Designing a minibinder against a putative Se/S carrier protein-like domain-containing protein

The target is a putative Se/S carrier protein-like domain-containing protein from Eubacteriales.

Target sequence: MRYKSKETGGEMSECLATMISGNYALAVVNELGREGYRFMVMPTPCRIARAGCGHCIRLPEEHIPVLRNKCNQLGYAISEIYRIVPENNRSRYVRIYPG

Starting binder: QRQLNLSPAERRARIEKYRPLFERESRIQDRVPGITPEQMRQYREATQEIALSPDGEQFLRSDLRDAEAMAQ

Backbone model:
């Protein structure tokens, strides 16, 4: 059965937020899940992995302030944020934080 | 994502080598209320993919230390 799509008035840009710990990412996503946000923990793509492998959070760009606030509340620093730009048959990553 | 060029048998062997780390982390996470089965599945699938990277063991051990510190 296919998961219900998000409510959209148009295409929504998605972002990846990298963190130094997968457990920080899980904790943040879990807390925000209780608030109704459905962000995803996934492996950081190799093209943006600064210190090798790790976890990142995939989320809609419009919700980045929500993520930042929760991370600040919990004391878990976000390392970088990338916008995912669809291109042909692969994605391109544009860093938007640090700006 | 970056992975070693491993046969299916080599991938299974690598995952089994790190099973004690996965299990230790899982025990810590089982004490955290409200983690949904889907969130945990996504996290564990990602963690197994990371274990197959060249730096995966180093990252897994560091992440476990963070989990232990968070539990205190």

Every structure and outcome here is a computer prediction, not a measurement.

1. The first variant carries E49Y, in the binder's second helix, and is predicted to bind far worse. Glu49 only grazes the target's Pro43, and with tyrosine there the binder finds no reliable placement. The ring may fit poorly, but so light a contact hardly explains the drop. The starting design remains the baseline.

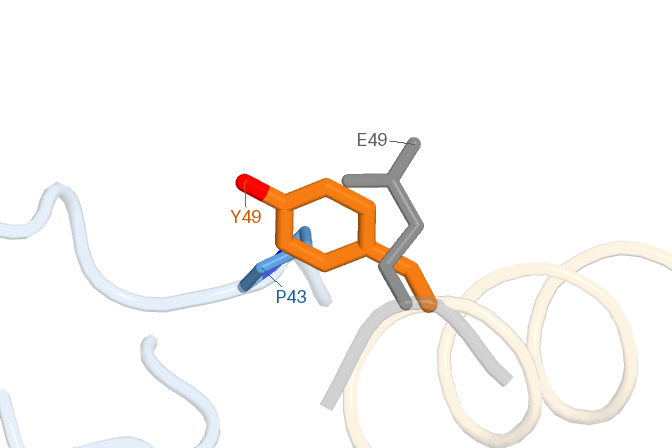
E49Y overlaid on the earlier pose near Pro43, with the old side chain gray, the new one orange and target residues blue. In every panel, a dashed line is a polar contact in that particular model; some don't hold up in repeat predictions, and the text doesn't count them.

2. With M70L, in the third helix, the ranking is about the same. Met70 rests against the target's Asn23, Tyr24 and Tyr76, while leucine trades Tyr76 for Ala27. Either hydrophobic side chain seems adequate for this patch, and methionine stays.

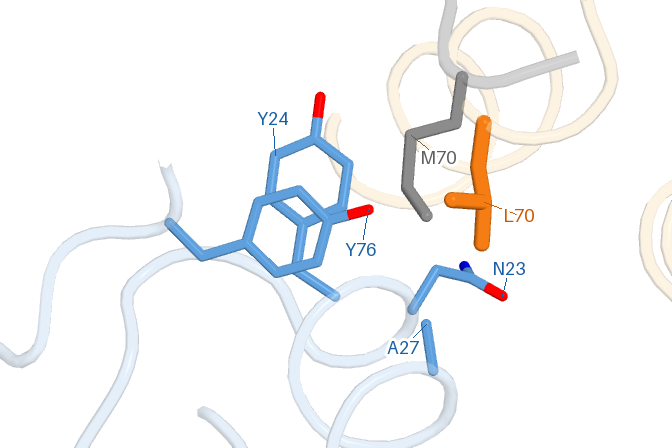
M70L with the target's Asn23, Tyr24, Ala27 and Tyr76.

3. Q29K, in the first helix, comes with P33K, in the following loop, and the modelled interface improves. Like glutamine, Lys29 hydrogen bonds to the target's Asn23 and lies against Leu26. Lys33 keeps the backbone bond to the target's Arg34 and adds one to Asn30, although the binder's Glu25 and Tyr43 lose their bonds to Asn23. Neither replacement can be credited alone, and both enter the baseline.

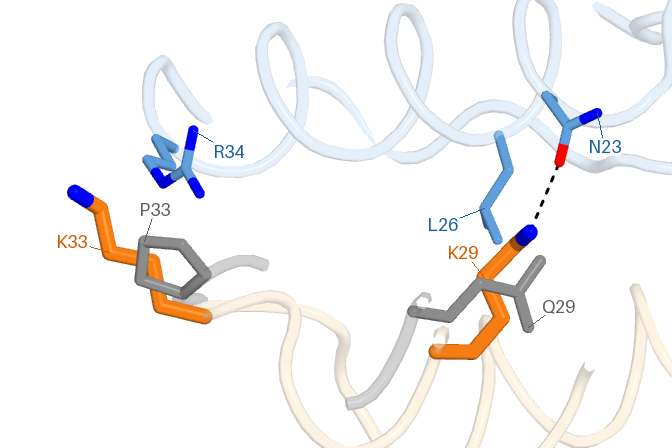
Q29K and P33K with the target's Asn23, Leu26 and Arg34.

4. S53H, in the loop after the second helix, ranks higher. Serine only brushes the target's Cys53, whereas histidine settles against both Cys46 and Cys53. The larger ring plausibly covers sulfur-rich surface that serine leaves open. Although the binder's Ile35 loses a backbone bond to the target's Asn30, His53 is carried forward.

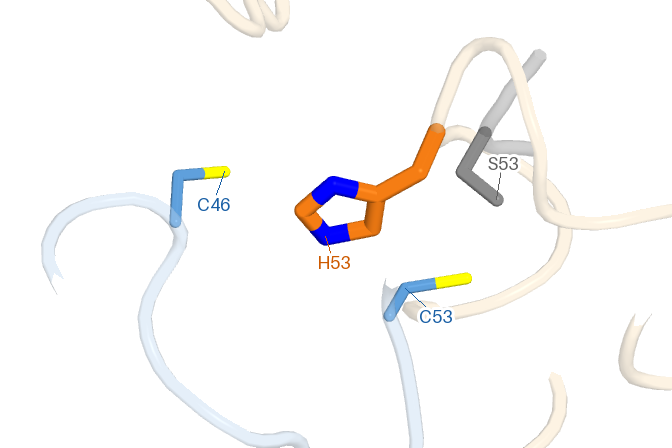
S53H with the target's Cys46 and Cys53.

5. Q39E, in the second helix, is strongly disfavored by the calculation. Gln39 hydrogen bonds to the backbone of the target's Val29 and leans on Asn30. Glutamate makes no lasting contact, and the binder docks differently. A likely reason is that a carboxylate, unlike an amide, cannot donate a hydrogen bond to a backbone carbonyl. Glutamine stays.

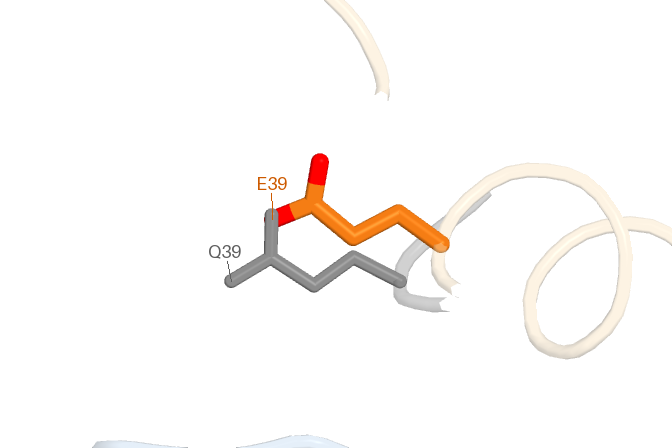
Q39E, with the earlier binder overlaid on the variant's pose.

6. The second-helix replacement A46T ranks far lower. Ala46 nestles against the target's Met42 and Pro43, and the threonine variant has no dependable pose. A branched, partly polar side chain may suit this close nonpolar contact poorly, and it also favors helices less. Alanine is retained.

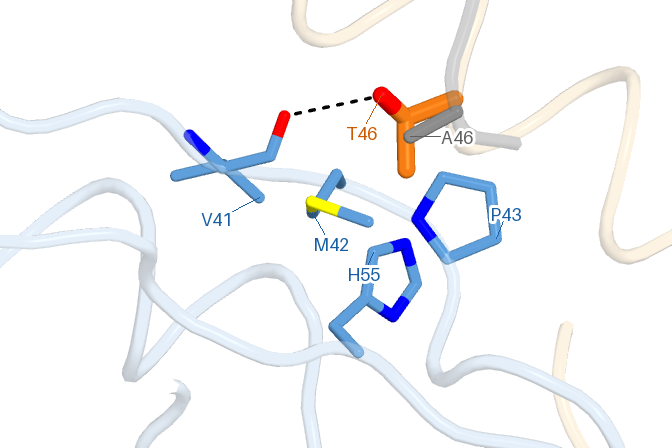
A46T with the target's Val41, Met42, Pro43 and His55.

7. With K29M, in the first helix, the modelled interface deteriorates sharply. Lys29 bonds to the target's Asn23 and lies along Leu26, but with methionine no convincing complex forms. Methionine offers a similar nonpolar reach without the hydrogen-bond donor that lysine and glutamine share, suggesting that the polar tip matters. Lysine stays.

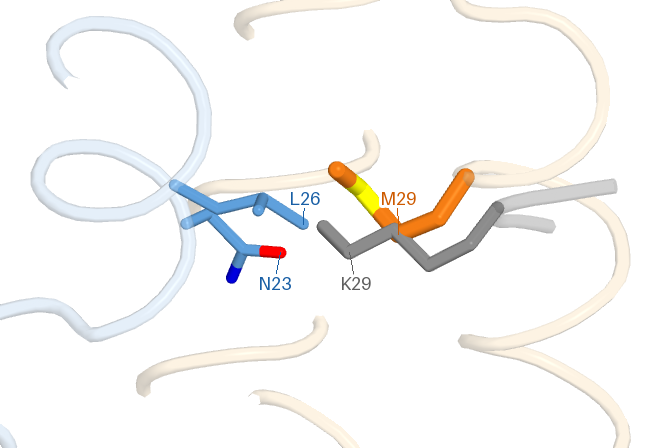
K29M with the target's Asn23 and Leu26.

8. The loop replacement K33R leaves the ranking essentially unchanged. In this comparison lysine only skims the target's Asn30, and arginine skims Asn30 and Arg34. Both are long, positive and scarcely engaged, which may be why the swap matters little. The baseline keeps lysine.

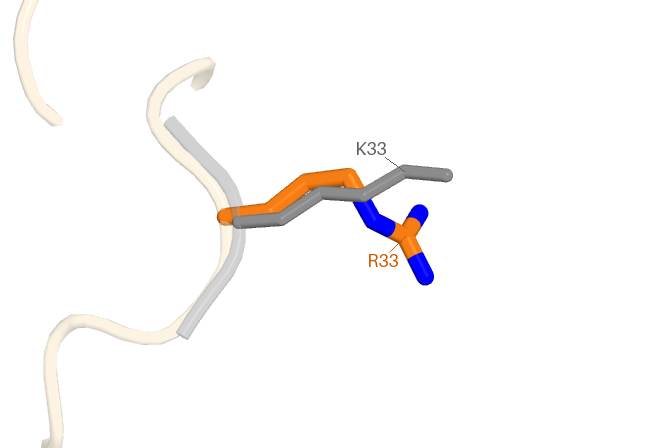
Close-up of K33R in the binder's loop.

9. D63N, in the third helix, is predicted to bind better and joins the baseline. Asparagine preserves the aspartate's hydrogen bonds to the target's Asn23 and the Gly22 backbone, but lets go of Ser21. A neutral amide may be easier to bury here than a charge, though the contacts alone do not explain the gain.

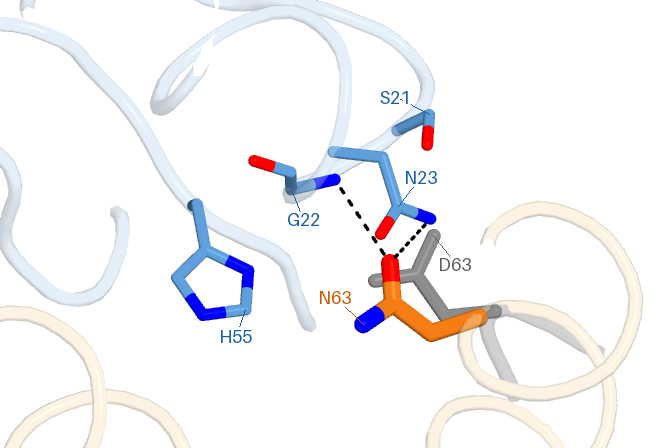
D63N with the target's Ser21, Gly22, Asn23 and His55.

10. The calculation favors F59Y, also in the third helix. Tyrosine sits against the target's Cys53, Gly54 and His55 as phenylalanine does, and adds hydrogen bonds to the His55 side chain and the backbones of Gly22 and His55. The binder's Asn63 also picks up a bond to the target's Ser21. The hydroxyl appears to add polar anchoring at no cost in packing, and Tyr59 is kept.

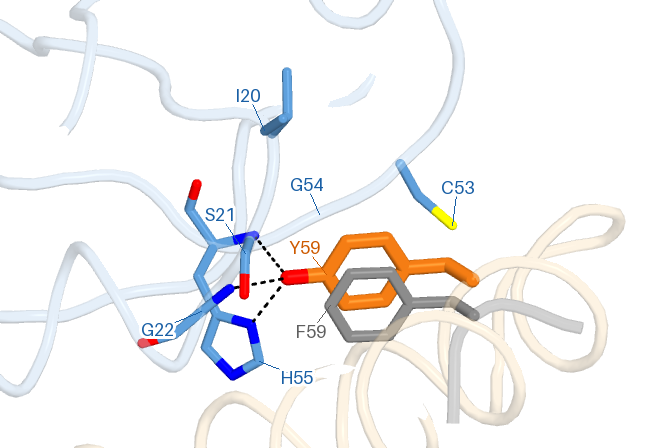
F59Y with the target's Gly22, Cys53, Gly54 and His55.

11. I50N, in the second helix, is paired with H53W in the next loop, and the variant ranks much lower. Ile50 covers the target's Cys53, Gly54 and His55, while asparagine gives up His55 and bonds to the Gly54 backbone. Tryptophan keeps histidine's contacts and also reaches the target's Gly52. Lost hydrophobic packing at position 50 could be responsible, but the effects cannot be separated. Neither replacement is adopted.

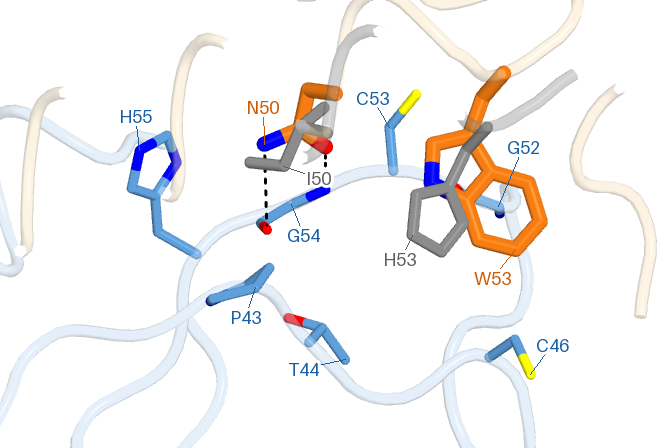
I50N and H53W with the target's Cys46, Gly52, Cys53, Gly54 and His55.

12. Combining A46Y in the second helix with the loop replacement H53W gives a variant predicted to bind far worse. Alanine's fit against the target's Met42 and Pro43, and histidine's against Cys46 and Cys53, give way to an uncertain placement. Crowding by tyrosine would agree with variant 6, but tryptophan may share the blame. Both are discarded.

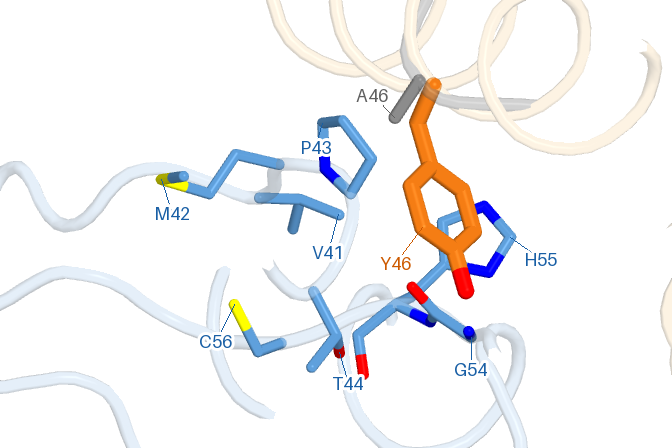
A46Y overlaid on the earlier pose, with the target's Val41, Met42, Pro43 and His55.

13. A46P is heavily disfavored. Alanine's contact with the target's Met42 and Pro43 is again replaced by no trustworthy pose. Proline adds bulk and lacks the backbone NH that a helix relies on, so it probably distorts the binder's second helix. The baseline holds.

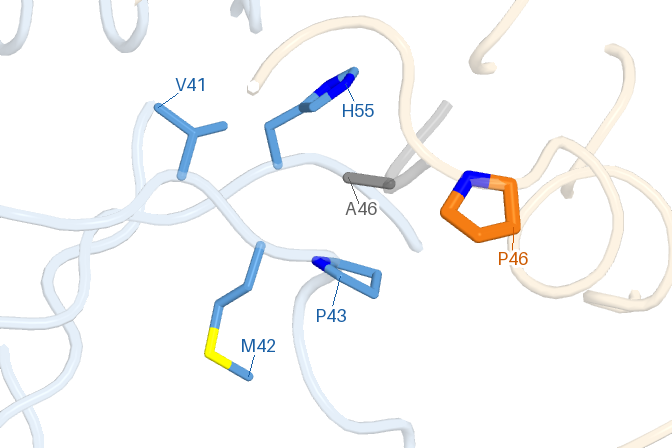
A46P overlaid on the earlier pose, with the target's Val41, Met42, Pro43 and His55.

14. Q42F, T47S and A51L in the second helix arrive with D66E in the third, and the modelled interface improves. Phe42 lies on the target's Met40 as glutamine does, but with a more hydrophobic face. Ser47 preserves threonine's bond to the target's His55, and position 51 has no persistent contact before or after. Asp66 only grazes the target's Ser21 and Asn23, whereas the longer Glu66 bonds to both and to Tyr24, against which it also packs. Meanwhile the binder's Asn63 loses its side-chain bonds to this patch. No single replacement can claim the gain, and all four enter the baseline.

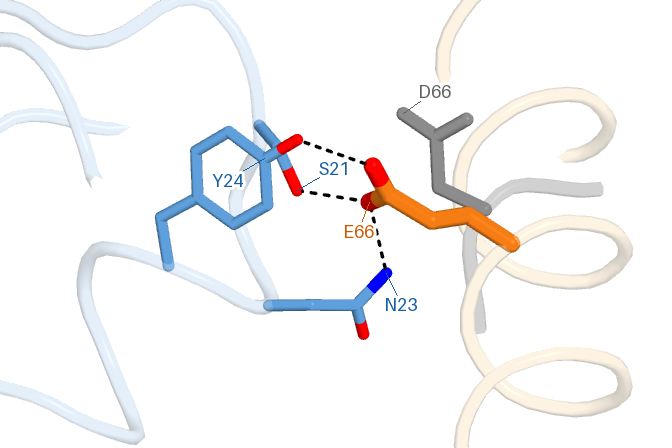
D66E with the target's Ser21, Asn23 and Tyr24.

15. The second-helix replacement A46T returns alongside H53E in the loop, and the variant ranks far lower. This time threonine has a pose, touching the target's His55 as well as Met42 and Pro43. Glutamate keeps the target's Cys53 but loses Cys46, and the binder's Gln39 slips off the target's Val29. Threonine is suspect after variant 6, though losing the histidine ring may contribute. Neither is kept.

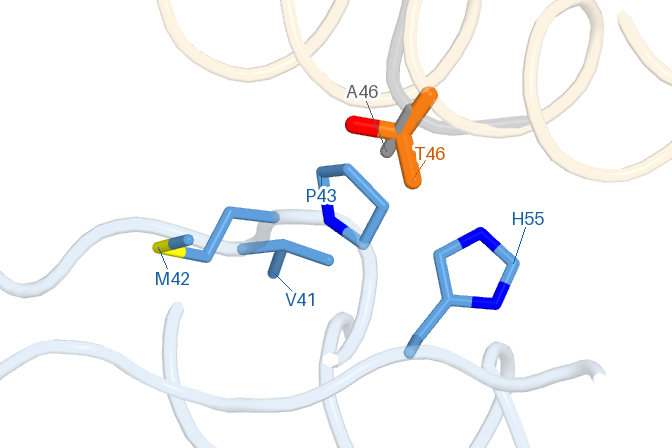
A46T with the target's Val41, Met42, Pro43 and His55.

16. Q1E, at the binder's N-terminus, together with E66T in the third helix, is predicted to bind worse. Position 1 goes from brushing the target's Cys46, Ala49 and Gly52 to brushing only Cys46. Thr66 rests on the target's Asn23 and Tyr24 but makes none of glutamate's hydrogen bonds, while the binder's Asn63 recovers its own. Shorter reach at position 66 is a plausible cause, though it is not isolated. The baseline is unchanged.

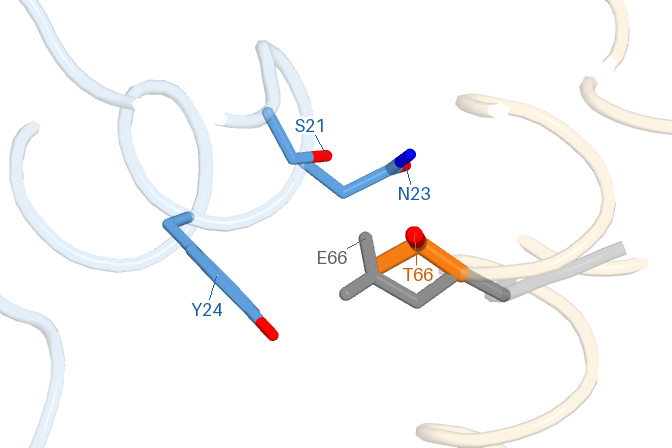
E66T with the target's Ser21, Asn23 and Tyr24.

17. With E38Q in the second helix and Y59H in the third, the modelled interface deteriorates. The binder's Glu38 forms a salt bridge with the target's Arg38, and neutral glutamine holds no regular contact. His59 touches only the target's Gly54, losing tyrosine's hydrogen bonds and its packing on Cys53 and His55. Either loss could account for the decline, and both replacements are dropped.

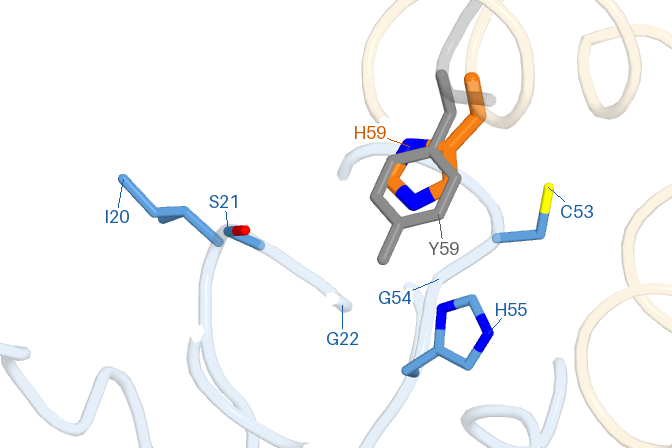
Y59H with the target's Gly22, Cys53, Gly54 and His55.

The best design is variant 14, which carries Q29K, P33K, Q42F, T47S, A51L, S53H, F59Y, D63N and D66E. It ranks far above the start, and its interface is modelled with confidence.

Final binder: QRQLNLSPAERRARIEKYRPLFERESRIKDRVKGITPEQMRFYREASQEILLHPDGEQYLRSNLREAEAMAQ

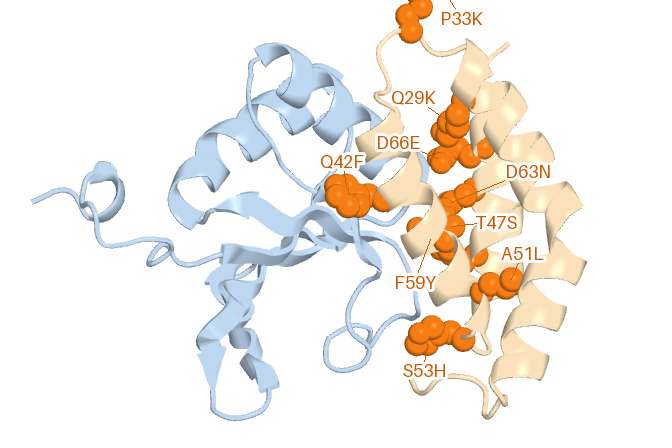
The final complex, with the target pale blue, the binder pale orange and side chains that differ from the start as orange spheres.

The predictions favor a binder that combines close packing with well-placed hydrogen bonds. Against the target's Met42 and Pro43, they favor a small alanine at binder position 46. Over the target's Cys46 and Cys53 to His55, they favor histidine at 53 and tyrosine at 59, supported by hydrophobic Ile50 and the hydroxyl of Ser47. The binder's Ile35 and Tyr43 cover the target's Leu26, and Phe42 covers Met40, though none was tested individually.

Around the target's Ser21 to Tyr24, the calculation prefers polar partners: a hydrogen-bond donor at binder position 29, neutral asparagine at 63 and, less certainly, a long glutamate at 66. The favored design also keeps Gln39 by the target's Val29 and Glu38 opposite the target's Arg38. Binder positions 33 and 70 tolerate the conservative swaps tried.

The predictions argue against larger residues or proline at binder position 46, methionine at 29, glutamate at 39 and tyrosine at 49. Asparagine at 50, tryptophan or glutamate at 53 and histidine at 59 also warrant caution, although each was disfavored only in combination.